Side-chain replacements in an antibody Fv modelled against a PhoU domain-containing protein

A histidine set in a helix, with nonpolar residues close by, marks the site considered here on a PhoU domain-containing protein from Dictyobacter. The binder is an antibody Fv. All structures are computed, and every verdict on binding is a prediction drawn from the modelled interface, not a measurement.

Target sequence, possibly one domain of the protein: MAGSQVAVLRQQIESICFSMNRGLSGLASGTARHTFIVHKHMELQSAQEQLAHVIGDEKSIVTMCEIYERSVVDG

Starting Fv: VH: QVQLQESGPGLVKPSETLSLTCAVSGYSILEPVSWGWIRQPPGKGLEWIGSILLAIFSKYNPSLKSRVTISVDTSKNQFSLKLSSVTAADTAVYYCAGSRTLRRGFDNWGQGTLVTVSS VL: QSVLTQPPSVSAAPGQKVTISCSGSSSIIGKNYVSWYQQLPGTAPKKLIYDDSKRPSGIPDRFSGSKSGTSATLGITGLQTGDEADYYCGTEEDVFGPVFGGGTKLEIK

Predicted structure:
Amino acid sequence: MAGSQVAVLRQQIESICFSMNRGLSGLASGTARHTFIVHKHMELQSAQEQLAHVIGDEKSIVTMCEIYERSVVDG
Amino acid sequence: QVQLQESGPGLVKPSETLSLTCAVSGYSILEPVSWGWIRQPPGKGLEWIGSILLAIFSKYNPSLKSRVTISVDTSKNQFSLKLSSVTAADTAVYYCAGSRTLRRGFDNWGQGTLVTVSS
Amino acid sequence: QSVLTQPPSVSAAPGQKVTISCSGSSSIIGKNYVSWYQQLPGTAPKKLIYDDSKRPSGIPDRFSGSKSGTSATLGITGLQTGDEADYYCGTEEDVFGPVFGGGTKLEIK
């Protein structure tokens, strides 16, 4: 069975977090870093809102935060 | 290092809105996992008020949820607390705090600011 | 009343050891990591233990944490007068955020 809508949205969140981790590792502090982070947070918000329509607000927030922590904070 | 500083009025009248701001320096408010508000009535324990996760998602203590708003001003690197319809029971030291992880507690705390609710 | 229960106070002499308990439910303590905070008089809380038993950098190894079932324990050995403070356990449920115990006052006599 191909992935579910949940699986697609989780992969989107993972991709955004992976891109964010690379940007945080590669960009010096300053305006470019800030702009990059702001745009990535907007992308995360959009993906989380779509996930919330499928699994509900609480589960979507927990899922997104766990992916974020694994990819950005821990990685 | 990361430093947090609360600011706002120390005296608020009953039924009005308590409003505080936390200025963050040494770290972007967009990078850590969460930023939160905790209060402590004089001589009593700590009570979590609410947090904002990833500068996007707010969680609030269910006992306060109907009266609380936490917001972020990314241009000033600050986050804020509004607590509406205050009573004497809302008199407390208010702390802002930050966490680098979801479920491991708060790493950095402000010094705290006393807010008294009195006529 | 607090979901996490701590004794209101404990006391011990300098150089001795003390334990402070934090009791909760299996859905709270059993499912979630426990943190401990020290609050010296007139100051903000400081994280002392996280992930049940780990110490942040700069916290001496005479502070220890453990967890079993529905109870967590903070241990302090080699007590010093500077350890006189309030101690809070805390944990985070997935949805509701941090929950703190009621606090334990440690007196050094």

Numbering is sequential along each chain and follows no antibody scheme. Binder residues carry the prefix VH or VL, and residues without a prefix belong to the target.

The starting interface rests on the heavy-chain loops. In CDR-H1, VH L30 lies against H34, I37 and H41, and VH E31 forms a salt bridge with R33. In CDR-H2, VH L54 packs against M64 and Y68, and its backbone, like that of VH L30, hydrogen-bonds to H41. In CDR-H3, VH L102 covers C65 and E69. Each mutant is built on the running best, initially this design, and compared with it.

For the VH L54F and VH F57Y variant, we would expect binding to be stronger than the starting design's. Both positions lie in CDR-H2. VH F54 keeps the backbone bond to H41 and the contacts with M64 and Y68, and also reaches L44. The pose shifts, with VH Y57 leaving Q45, Q48 and M64 for I61. The larger ring plausibly fills a nonpolar patch better than leucine, although the two replacements cannot be credited separately. This mutant becomes the running best.

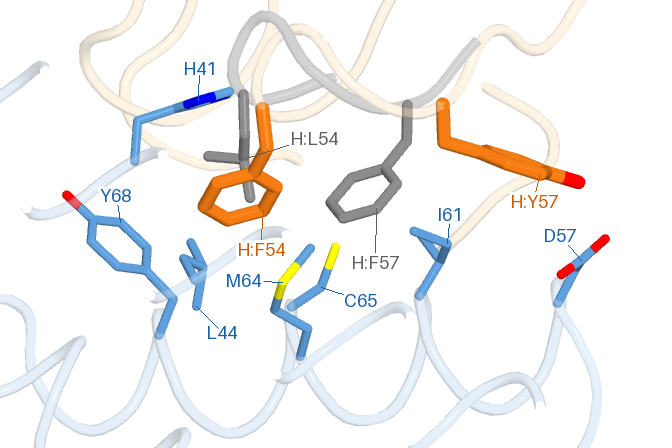
VH L54F and VH F57Y near H41, L44, I61, M64 and Y68, with old side chains gray, new ones orange and target residues blue. Here and below, any dashes link polar atoms that lie close in one sampled model; some don't hold up in repeat predictions, and the text doesn't count them.

In the event of VH F54Y, affinity for the target will probably fall steeply. The model finds no reliable pose. The only addition is a hydroxyl, which suggests that the space among L44, M64 and Y68 cannot accommodate a longer ring with a polar tip. VH F54 stays.

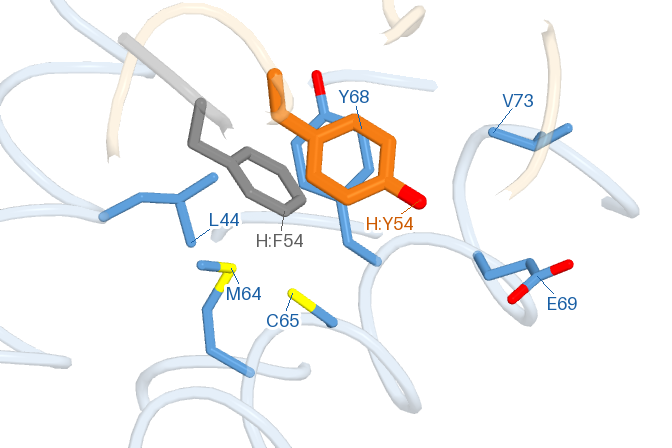
VH F54Y near L44, M64, C65 and Y68.

As a result of VH L53D, VL D94Q and VL F96Y, much affinity is predicted to be lost. VH L53 only grazes I61 and C65, and in CDR-L3, VL F96 brushes E58 while VL D94 has no lasting contact. A carboxylate beside nonpolar I61 could be costly, but the mutant cannot be placed with confidence and the cause remains open. None is retained.

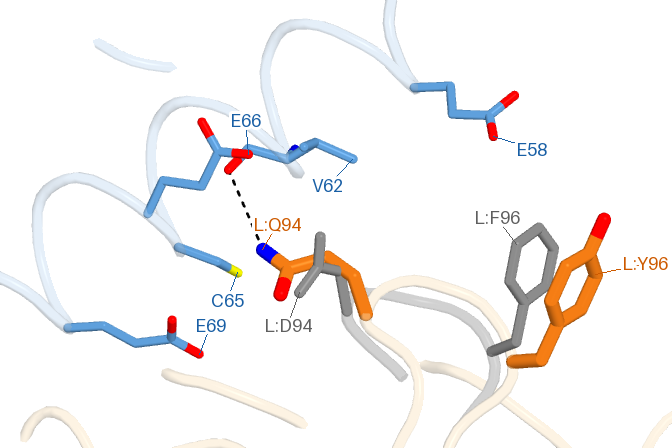
VL D94Q and VL F96Y near E58, V62, C65 and E66.

It would seem that VL K54Y leaves predicted affinity lower. Neither residue at this CDR-L2 position contacts the target steadily. Elsewhere, VH L102 gains Y68 and VH A55 loses H41. Removing a positive charge near acidic D74 may matter, though the contacts offer no direct explanation. The lysine is kept.

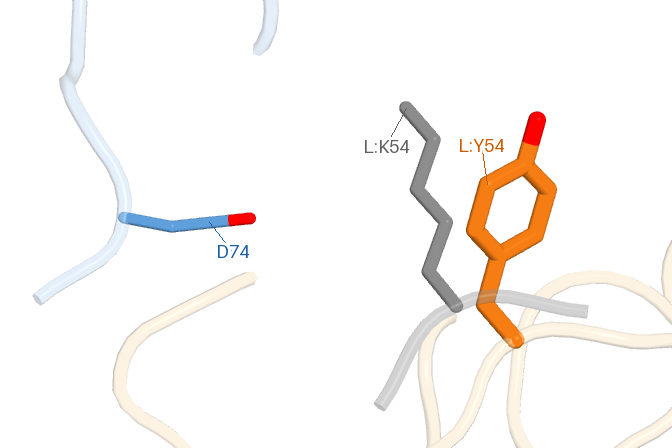
VL K54Y near D74.

Model output for VH V33Y with VH F54V indicates severely impaired binding. Both original side chains lie against Y68, and the mutant has no dependable pose. Tyrosine may crowd that ring, while valine may be too short to span L44 and M64. The pair is dropped.

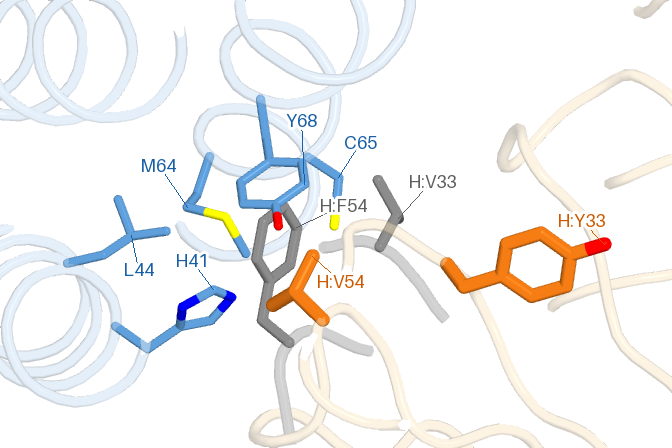
VH F54V and VH V33Y near H41, L44, M64 and Y68.

Following VH S28P and VH R100G, the binder is expected to bind far less tightly. The original contacts are marginal, VH S28 with H34 and I37 and VH R100 with Y68, yet no credible complex emerges. Proline restricts a backbone and glycine loosens it, so a changed shape in CDR-H1 or CDR-H3 is a possible cause. Neither is adopted.

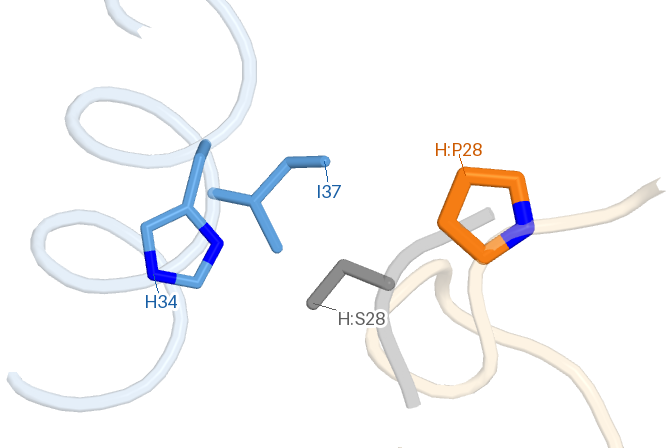
VH S28P near H34 and I37.

For the VH L53M and VH L102M variant, we would expect weaker binding than the running best's. VH M53 settles against C65, but VH M102 only skims C65 and E69, whereas the leucine packs against C65 and makes a backbone hydrogen bond to E69. Flexible methionine may seat CDR-H3 less firmly than branched leucine. Both leucines remain.

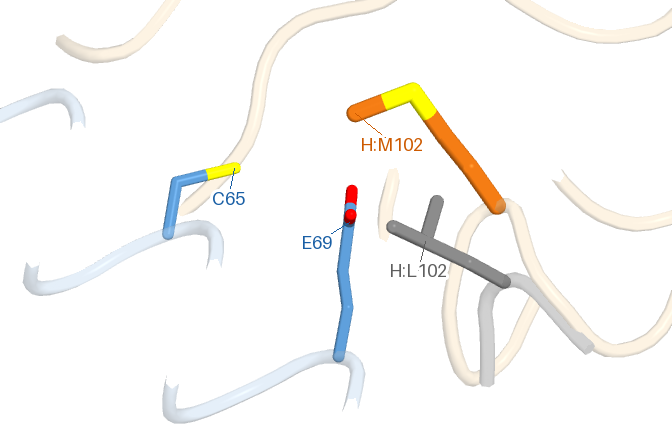
VH L102M near C65 and E69, with the old binder laid onto the new pose.

In the event of VH E31S, VH L102I and VH R104Y, affinity will probably decrease. VH I102 preserves the leucine's contacts, and VH position 104 has no steady partner before or after. Serine, however, cannot reproduce the salt bridge from VH E31 to R33 and scarcely reaches L24 or I37. That is the clearest loss, although it is not tested alone. The running best stands.

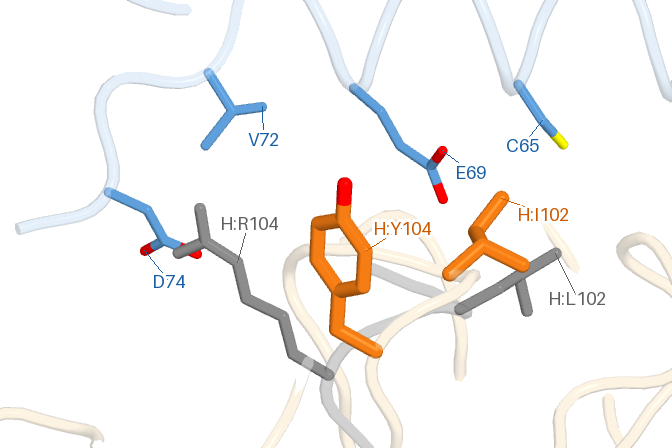
VH L102I and VH R104Y near C65, E69, V72 and D74.

As a result of VH A55S and VH R104Y, affinity is predicted to be lost. VH A55 rests against H41, which the more polar serine hardly meets, and VH Y104 gains only a glancing contact with V72. Packing at V38 and C65 also lapses. This mutant and the preceding one both remove an arginine near D74, hinting that its charge is useful. The replacements are discarded.

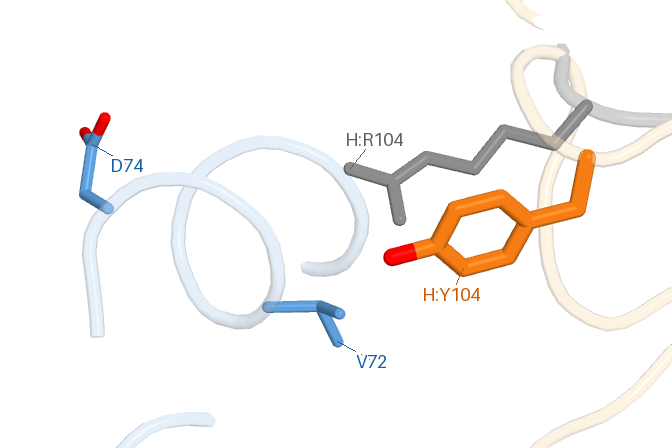
VH R104Y near V72 and D74.

It would seem that VH L30T, VH R103Y and VL K54R together leave predicted affinity much lower. No trustworthy pose is obtained. Threonine offers less nonpolar surface to V38 and H41 than VH L30, and tyrosine cannot replace the salt bridge from VH R103 to E69. The change at VL K54, which lacks a steady contact, conserves charge. All three are set aside.

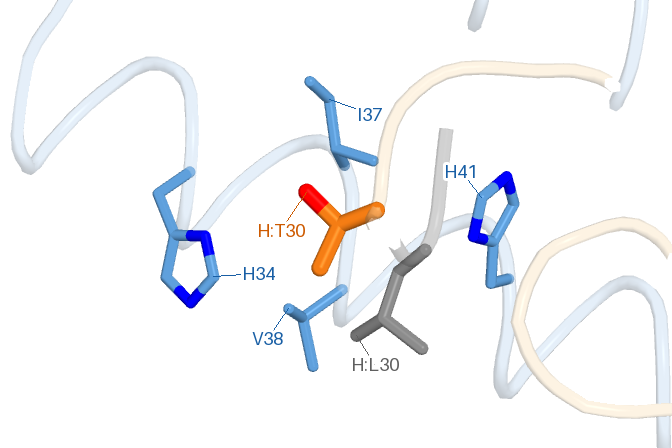
VH L30T near H34, I37, V38 and H41.

Model output for VH L30Y with VH F54I indicates impaired binding. VH Y30 adds I37 to the leucine's contacts with V38 and H41. VH I54 retains the backbone bond and the packing against M64 and Y68 but falls short of L44, consistent with a preference for phenylalanine's reach. Neither is carried forward.

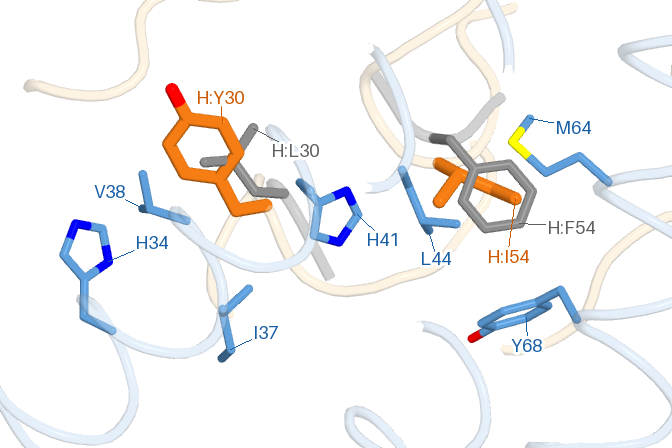
VH F54I and VH L30Y near I37, V38, H41, L44, M64 and Y68.

Following VH E31Y and VH F54Y, the binder is expected to bind much less tightly. The pose is again unresolved. Tyrosine at VH position 31 removes the charge that pairs with R33, but VH F54Y has a comparable effect alone, so little can be learned about the first replacement. The running best is unchanged.

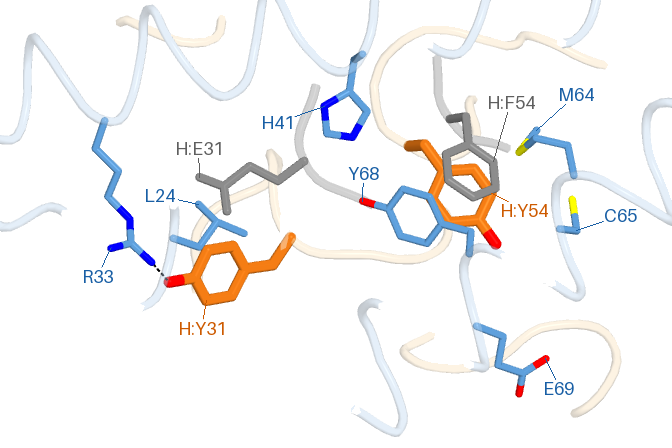
VH F54Y and VH E31Y near L24, R33, H41, M64 and Y68.

For the VH T101L variant, we would expect stronger binding than the running best's. The threonine only brushes E69, and the leucine has no steady contact in this model. The new packing appears in CDR-H2, where VH L53 engages I61 and C65 and VH F54 adds C65, while VH E31 loses L24 and VH A55 loses H41. The benefit may therefore be indirect, through the seating of neighbouring loops. This mutant becomes the running best.

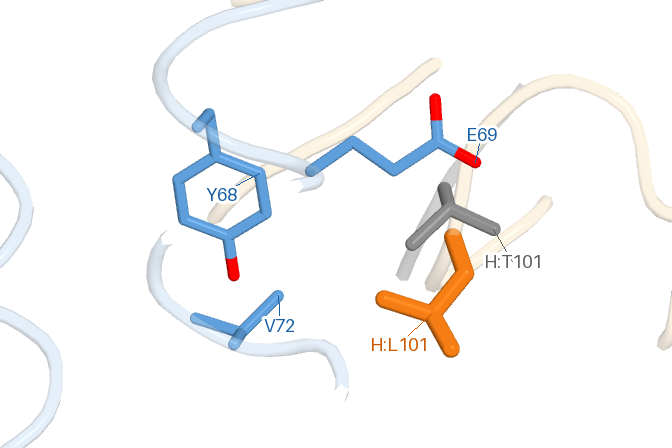
VH T101L near Y68, E69 and V72.

In the event of VH S28L, VH E31L and VH L102K, affinity will probably drop sharply. VH L28 keeps the contact with I37, and VH L31 trades the R33 salt bridge for packing against M20. VH K102 reaches E69 and pairs with D74 but abandons C65. VH F54 also loses C65, and VH R103 its salt bridge to E66. The new ion pair apparently cannot offset these losses, and the mutant is not kept.

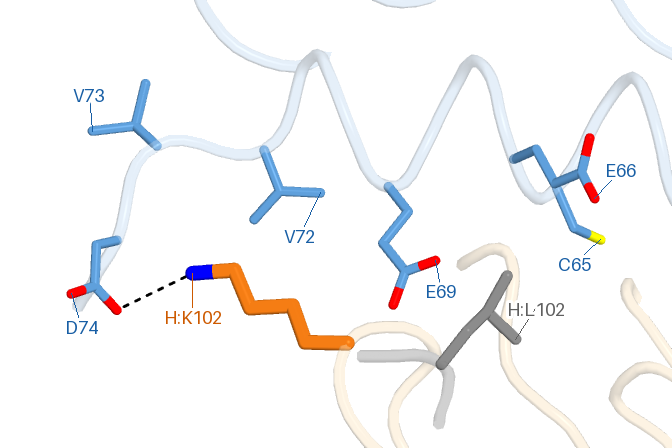
VH L102K near C65, E66, E69 and D74.

As a result of VH L53Y and VL Y33G, affinity is predicted to be gained. VH Y53 retains I61 but gives up C65, and VL position 33, in CDR-L1, has no steady contact either way. Contacts with E58, V62 and E66 disappear elsewhere, so the contacts do not account for the improvement. Both replacements enter the running best.

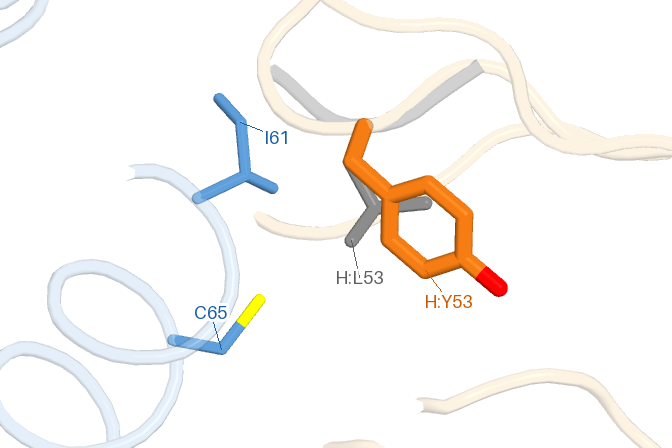
VH L53Y near I61 and C65.

It would seem that VL E92R, VL F96I and VL G97N leave predicted affinity higher. Of these CDR-L3 residues, only VL I96 holds a steady contact, lying on V62 and C65 where the phenylalanine lies on I61 and V62. VH K59 regains E58, and VH R103 forms backbone hydrogen bonds with E69. The added positive charge may also suit this acidic face, but the contributions cannot be separated. All three are carried forward.

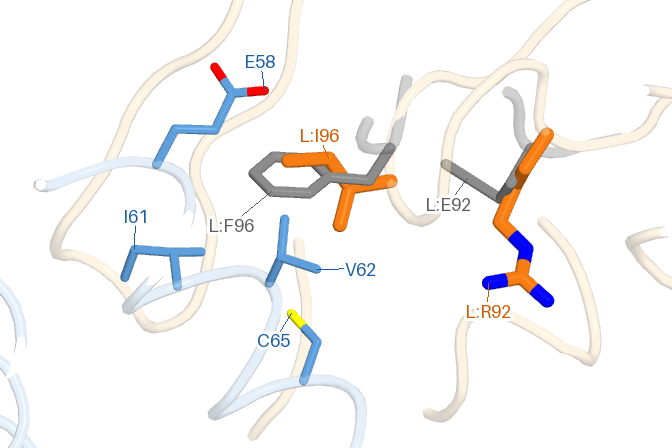
VL F96I and VL E92R near E58, I61, V62 and C65.

Model output for VH S28T indicates essentially unaltered binding. Both small hydroxyl-bearing side chains rest against I37, and the extra methyl group finds no new partner. The serine is retained.

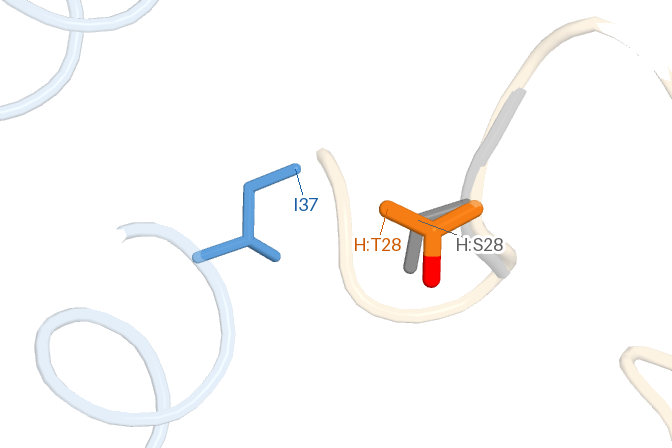
VH S28T near I37.

Following VH L30M, VH F54L and VH L102D, the binder is expected to bind far less tightly. VH M30 gains a backbone bond to H41 but loses V38. VH L54 keeps its own bond to H41 and packs only against M64, releasing L44, C65 and Y68. VH D102 leaves C65 and scarcely meets E69, whose like charge probably repels it. Nonpolar packing thins across all three heavy-chain loops, and the mutant is not adopted.

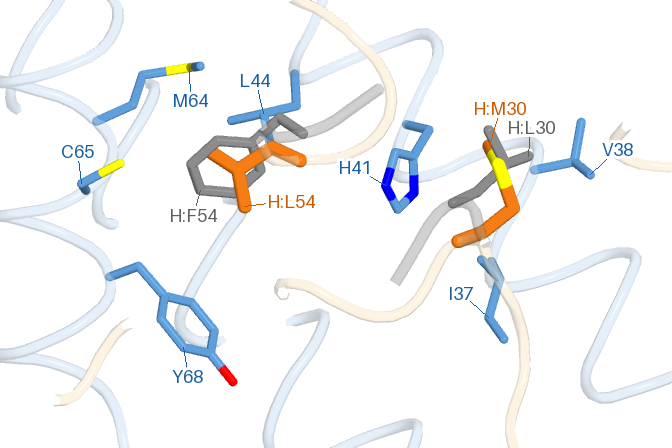
VH F54L and VH L30M near V38, H41, L44, M64, C65 and Y68.

The best design overall carries VH L53Y, VH L54F, VH F57Y, VH T101L, VL Y33G, VL E92R, VL F96I and VL G97N. Its interface is modelled with confidence, and it is predicted to bind far more strongly than the starting Fv.

Final Fv: VH: QVQLQESGPGLVKPSETLSLTCAVSGYSILEPVSWGWIRQPPGKGLEWIGSIYFAIYSKYNPSLKSRVTISVDTSKNQFSLKLSSVTAADTAVYYCAGSRLLRRGFDNWGQGTLVTVSS VL: QSVLTQPPSVSAAPGQKVTISCSGSSSIIGKNGVSWYQQLPGTAPKKLIYDDSKRPSGIPDRFSGSKSGTSATLGITGLQTGDEADYYCGTREDVINPVFGGGTKLEIK

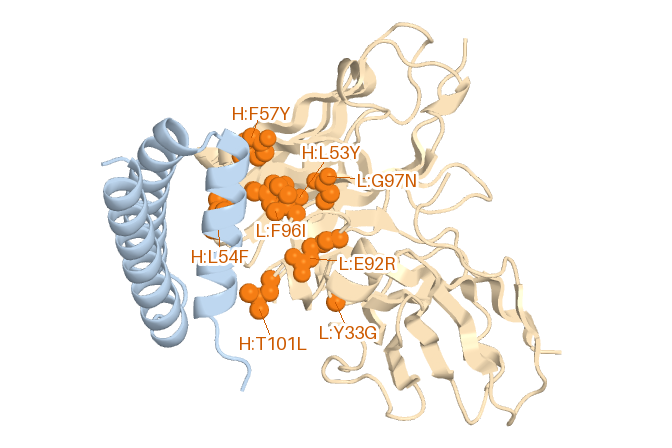
The final complex, with the target pale blue, the binder pale orange and side chains that differ from the start as orange spheres.

The predictions favor a nonpolar centre with matching charges around it. Phenylalanine at VH position 54 spans L44, M64, C65 and Y68 while its backbone bonds to H41. Tyrosine there is strongly disfavored even alone, and smaller aliphatic residues fare worse in every combination tried. Around it, the preferred model places leucine at VH position 30 against V38 and H41, and leucines at VH positions 101 and 102 along the stretch from C65 to V72. Tyrosines at VH positions 53 and 57 cover I61, and VL V95 and VL I96 cover V62.

At the rim, the predictions favor an acidic VH E31 opposite R33 and basic residues opposite the target's carboxylates. In the final model VH K59 pairs with E58, VH R103 with E69 and D74, and both VH R104 and VL K54 with D74. Serine or threonine serves at VH position 28. On evidence mostly from combined replacements, the changes to avoid are removing these rim charges, placing a charge at VH position 102, and giving up packing on the nonpolar centre in exchange for a peripheral contact.